# A nanobody against a Fictibacillus kinase

The starting design was a 125-residue nanobody set against a loop and a helix of a Fictibacillus kinase, or possibly one domain of that protein.

Target: MTEHKKLVLASYKTGQYIGEAEDERNQMVLFKVLAVVSHPWQGDLHNPKQADVPFFQERRALSYGERTWVPIHTIKEYGEKPPEYKESLRTALSNYINKLKEDNSDWAKRSLECLYQLEKDYKFD

Starting nanobody: QVQLQESGGGLVQPGGSLRLSCAASGFTGSIEAMGWFRQAPGKEREFVAASNWRTGKTNYADSVKGRFTISTDNAKNTVYLQMNSLNSGDTAVYYCAANIVERVGEGGARYTIYWGQGTQVTVSS

In silico complex, binder last:
């Protein structure tokens, strides 16, 4: 019998991902990342879009094949083939950078600083 | 190596006072903020207080407002926490945290949070 893993769209700490639902326990789903849809927000998740926070954090996207538990009610079925991970990450990051360049807030400026460093870390070329 | 050296913990009776200190050394770049978190046995680490060195703003958790006072000596890269009117709910390991920013060129910056090893505060009835 061939096991068929279900593709899902999931959110994790402001990032959005396509991946496989591998297990389900106690209203949680074990989620394996295959592609990035939206890059995580930078700063403090408890004070979204604010620069004047106790601690401003750089926040990396989940890696290809990384597994995490997410609440079952936060996921949706995904009915298409996922894009290639590295290209999906490049696109998600580029879109987010471009959006933030149009924002004049201190939060956007600090976020861009983090994202330019993360862009180097991701090593697209 | 970045090091955060905490001191000032100990055993105190309810209603008593303690003063914590934390000095940062071995870093490059600049300190954006310093502050304190605490963790009681079996609980998650929780925010206590922070001082933003860029703006001078201070923040406190609701549970400590009016009893705890954060202060800094920026020339010594040091943060202090004056803890008054202590009660059993304040028993925890107290961790110093520093948010340090390094500019890395091409518009990028690395925002990193460093943690001390912790100092025990015990309020015994």

All structures and binding effects here are model predictions, not experimental findings. Residues are numbered sequentially along each chain, without an antibody numbering scheme.

On the target's loop, F55 lay among binder A33, F37, A50, A97, N99 and I113, while D52 formed a salt bridge with binder K57. CDR3 reached along the helix, pairing with target E113, K120 and D121. Each variant was compared with its parent, the best design up to that point.

## The F55 pocket and the helix face

G35L+A109L was predicted to impair binding severely. Binder G35, in CDR1, had grazed target F55, while A109, in CDR3, had rested on target E113 and shared a backbone hydrogen bond with it. The variant could not be placed reliably. Either leucine may have been too bulky.

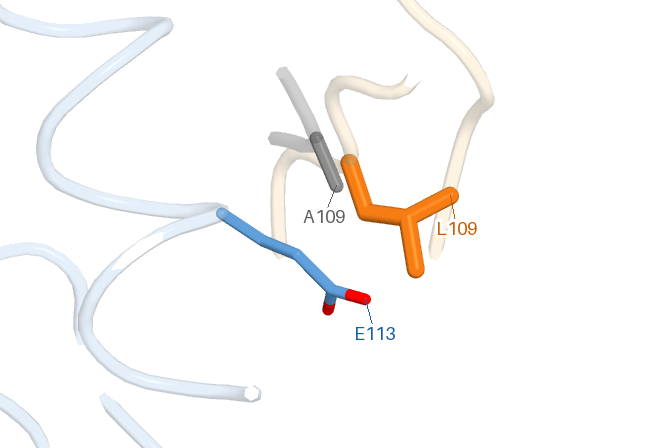
A109L beside target E113, with the old side chain gray, the new one orange and target residues blue. Only one of the repeated predictions is pictured each time, with dashes for its possible hydrogen bonds; the discussion ignores those that don't recur across predictions.

A33L+A50M+A109L also came out far behind in the prediction, with no dependable pose. Binder A33 and A50 had both touched target F55, so larger side chains might have crowded it. However, A109L was common to both variants and could account for both losses.

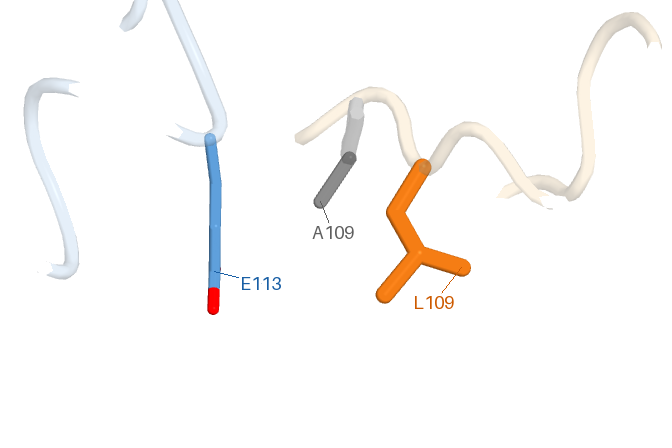
A109L next to target E113.

G108S was predicted to improve binding and became the parent. The CDR3 glycine had only brushed target E113, Y116 and Q117; serine packed against Y116 and Q117 and hydrogen-bonded to K120. Binder G105 lost its own bond to K120, while binder R54 gained a salt bridge with target D52. A small hydroxyl side chain apparently suited this polar helix face.

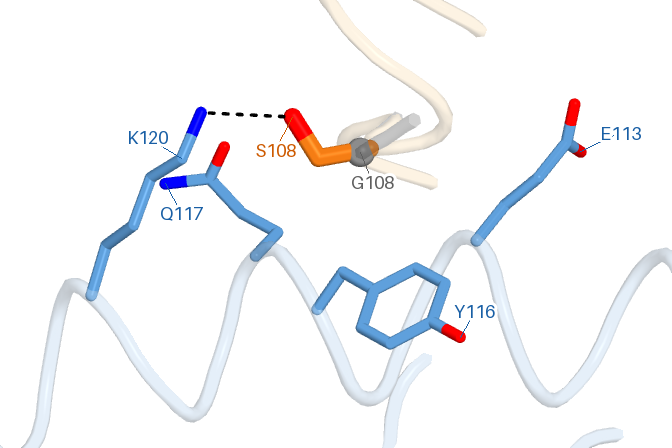
G108S with target E113, Y116, Q117 and K120.

N99L+G105T came out ahead in the prediction and was carried forward. At binder position 99, leucine gave up asparagine's hydrogen bond to the target F56 backbone and packed against both F55 and F56, a natural match for a hydrocarbon side chain. Threonine 105 hydrogen-bonded to target K120, which glycine had scarcely reached. Either change could have contributed.

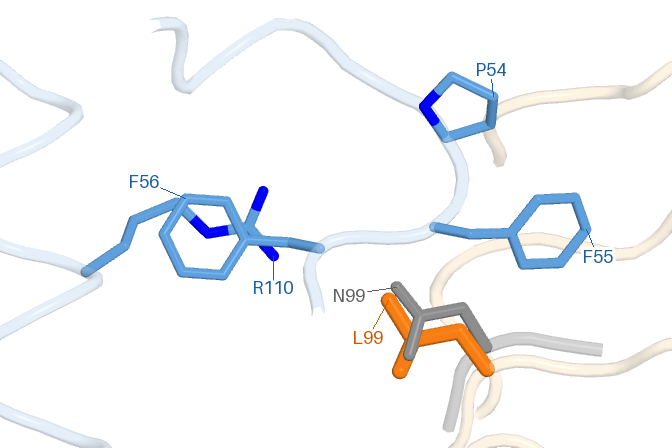
N99L with target P54, F55, F56 and R110.

## Between the loop and the helix

L99N+T105S+Y111R was expected to hurt badly. Binder position 99 returned to its earlier contacts, and serine 105 kept a bond to target K120. Binder Y111 had packed against target F56, R110 and C114; arginine left F56 and formed a salt bridge with E113, but put positive charge near the target's R110. Losing packing on F56 from both 99 and 111 may have been costly.

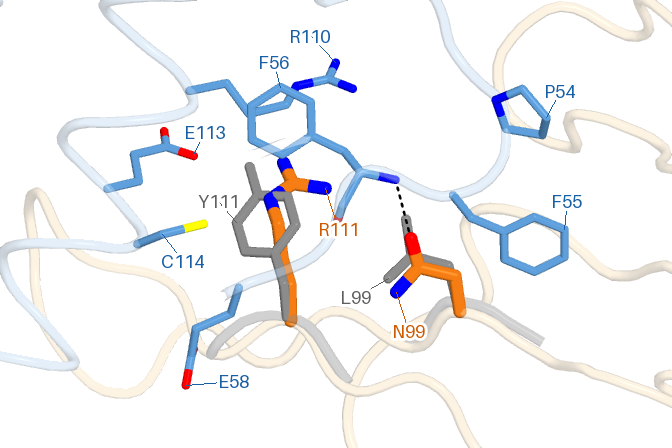
Y111R and L99N with target P54, F55, F56, E58, R110, E113 and C114.

Y111R alone was predicted to impair binding, though less drastically. This time arginine packed against target F56 and Q57 and added hydrogen bonds to the loop backbone. It lost tyrosine's hydrogen bonds to target R110 and E113 and again sat near R110's like charge, which perhaps outweighed the gains in this parent.

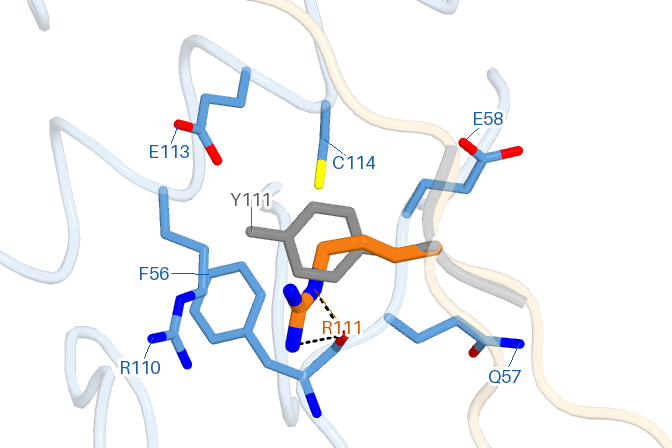
Y111R with target F56, Q57, E58, R110, E113 and C114.

A33I+R54H+I113L fell far behind in the prediction and yielded no trustworthy pose. In the parent, binder A33 had touched target P54 and F55, binder I113 had met F55 and Q57, and binder R54 had bonded to the target A51 backbone. Reshaping two sides of the F55 pocket may have spoiled the fit, but no mutation was isolated.

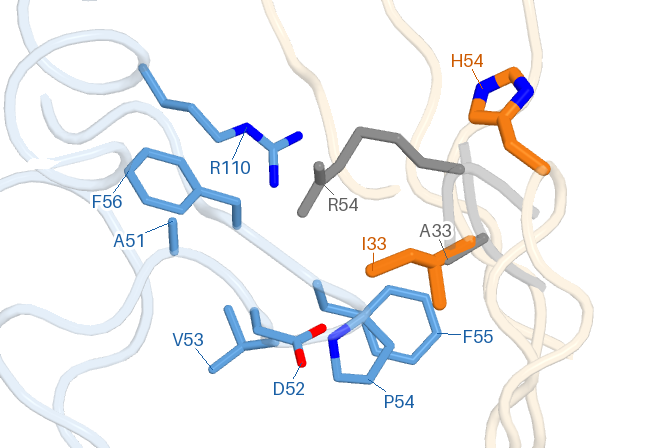
R54H and A33I, overlaid on the parent's pose, with target A51, D52, V53, P54, F55, F56 and R110.

## The acidic patches

K57I+G107K+R110V was expected to hurt greatly, and its placement was uncertain. Binder K57 had paired with target D52, and binder R110 with E58 and D121; hydrophobic replacements could not supply those salt bridges. Lysine also added bulk where binder G107 had skimmed the helix.

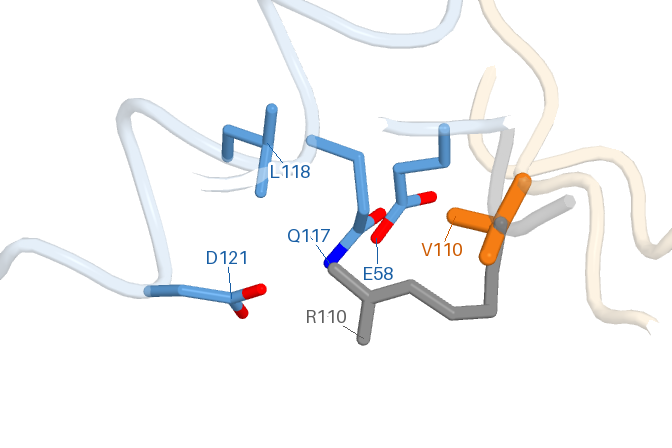
R110V, overlaid on the parent's pose, with target E58, Q117, L118 and D121.

On its own, R110G was predicted to impair binding sharply, leaving no reliable pose. The binder's arginine had packed against target Q117 and linked E58 in the loop to D121 in the helix. Its reach and charge were probably central to the interface, although glycine may also have loosened CDR3.

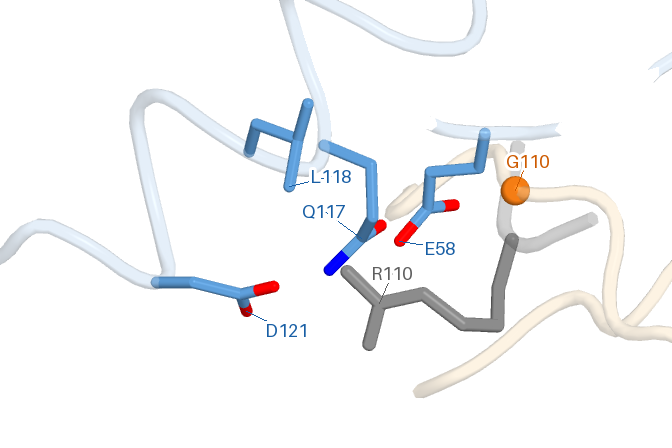
R110G, overlaid on the parent's pose, with target E58, Q117, L118 and D121.

N52R+V104G+Y111R was predicted to improve binding, and all three mutations passed into the parent. Binder N52, in CDR2, had simply packed against target P54. Arginine kept that contact, reached V53, and engaged target D52 through a salt bridge and a hydrogen bond to its backbone. Binder position 104 lost a marginal contact with target Q117, and R111 made the same contacts as when introduced alone.

Since Y111R alone had been expected to hurt, the gain depended on one or both of its companions. The new charge pair at D52 was a plausible reason, but V104G was never separated from it.

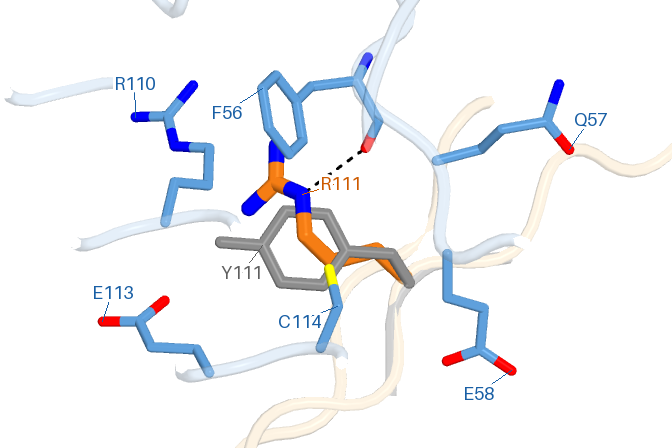
Y111R with target F56, Q57, E58, R110, E113 and C114.

## Along the aromatic loop

N59Q+A97S+R111K came out well behind in the prediction, without a credible pose. Binder N59 had lain at the edge of target P54, and A97 against F55. Serine may have been too polar beside that ring, or lysine may have lacked arginine's ability to hold the target's loop backbone.

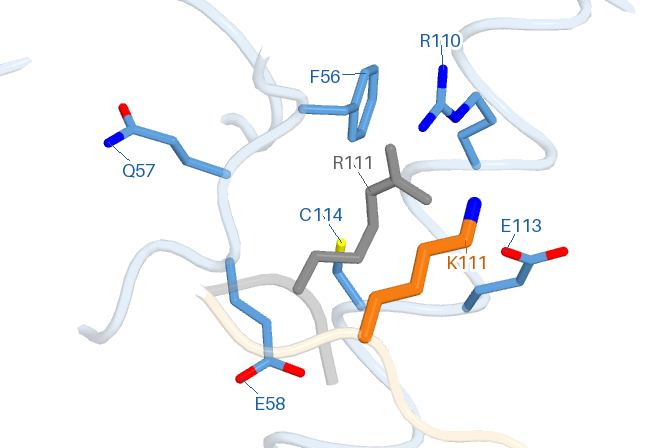
R111K with target F56, Q57, E58, R110, E113 and C114.

A33K+E106A+G107E was expected to hurt heavily, and again the binder could not be positioned with confidence. Binder E106 and G107 had made only glancing contact with the helix, whereas A33 had packed against target P54. A long, charged lysine might fit poorly there, and the new glutamate might be repelled by target E113.

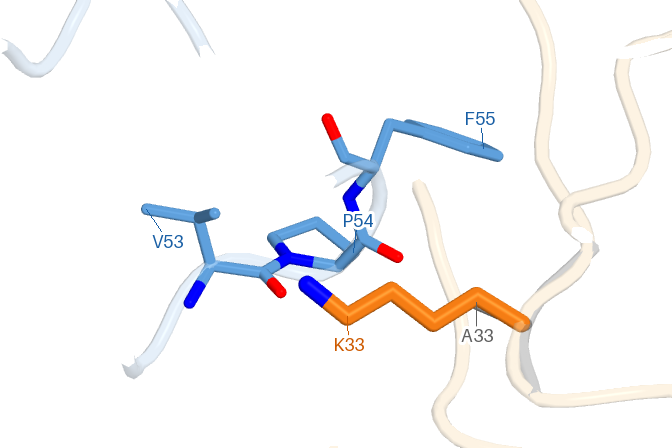
A33K, overlaid on the parent's pose, with target V53, P54 and F55.

The reversion L99N was predicted to impair binding. Leucine had covered target F55, F56 and Q57; asparagine touched only F55. Binder R111 also lost hydrogen bonds to the loop backbone, despite gaining a salt bridge with target E113. This single change suggested that leucine both packed well and supported its neighbor.

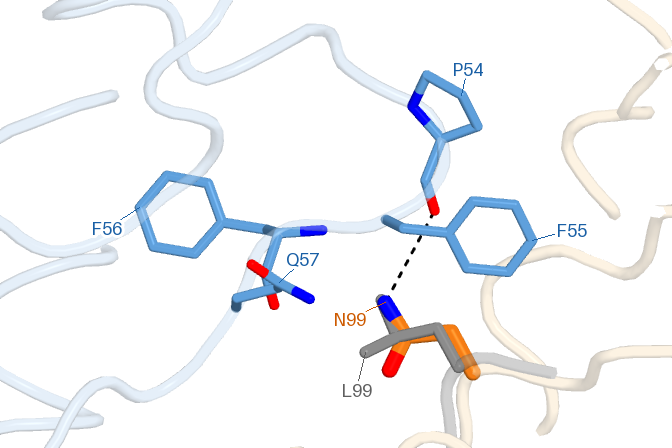
L99N with target P54, F55, F56 and Q57.

## Around K120 and D52

S108K landed far behind in the prediction, with no convincing pose. The binder's serine had fitted against target Y116 and Q117 while bonding to K120. Lysine was probably too long for that space, and it could have been repelled by K120.

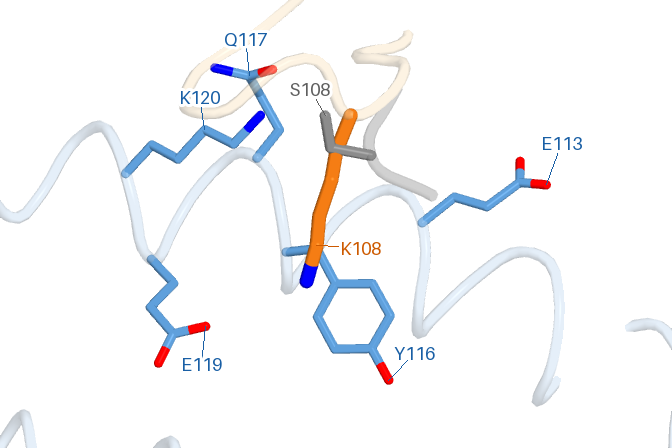
S108K, overlaid on the parent's pose, with target E113, Y116, Q117, E119 and K120.

K57H+E106V was predicted to impair binding markedly, and the pose was unresolved. Binder E106 had hardly touched target Y116, but K57 had formed a salt bridge with target D52. Shorter and mostly uncharged, histidine was the likelier cause, though valine could have altered the CDR3 conformation.

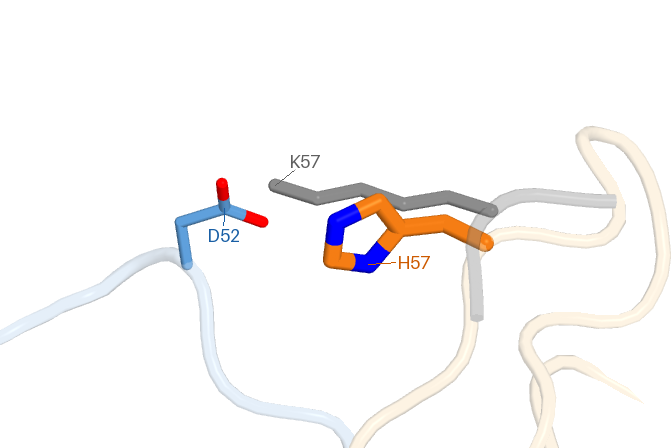
K57H beside target D52.

G35Y+A98G+S108Y was expected to hurt severely and gave no secure placement. Binder G35 and A98 had bordered target F55, and S108 had nestled against the helix. Either tyrosine may have overfilled its site, while glycine may have made the base of CDR3 more flexible.

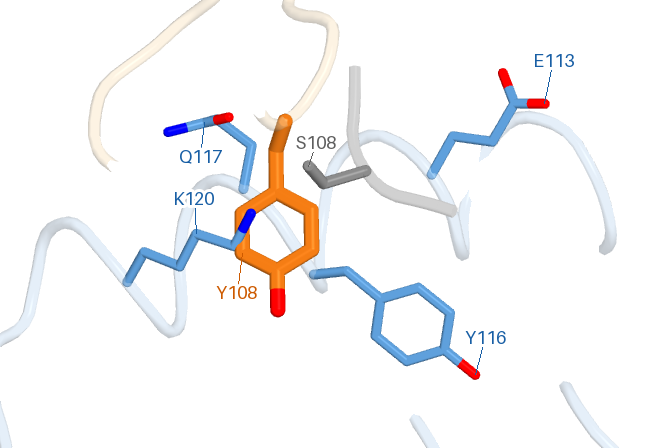
S108Y, overlaid on the parent's pose, with target E113, Y116, Q117 and K120.

## The whole interface

The best design carried N52R+N99L+V104G+G105T+G108S+Y111R. It came out far ahead of the start in the prediction, with a confidently modelled interface.

Final nanobody: QVQLQESGGGLVQPGGSLRLSCAASGFTGSIEAMGWFRQAPGKEREFVAASRWRTGKTNYADSVKGRFTISTDNAKNTVYLQMNSLNSGDTAVYYCAALIVERGTEGSARRTIYWGQGTQVTVSS

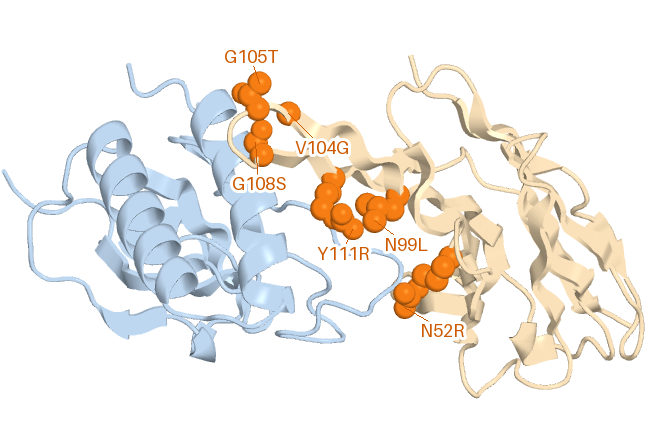
The final complex, with the target pale blue, the binder pale orange and side chains that differ from the start as orange spheres.

The predictions favored nonpolar packing around target P54, F55 and F56: leucine at binder 99, supported by F37, I113 and alanines at 33, 50 and 97. They favored long, positive side chains at the acidic patches, above all binder R110 between target E58 and D121, with R52 and K57 at target D52. Near target K120 they favored small hydroxyl side chains, serine at binder 108 and possibly threonine at 105. Arginine at binder 111 was favored only in combination.

The clearest changes to avoid were removing binder R110, putting lysine at 108 and restoring asparagine at 99. Larger residues at binder 33, 35 and 109, and loss of K57, were also disfavored, though only ever alongside other mutations.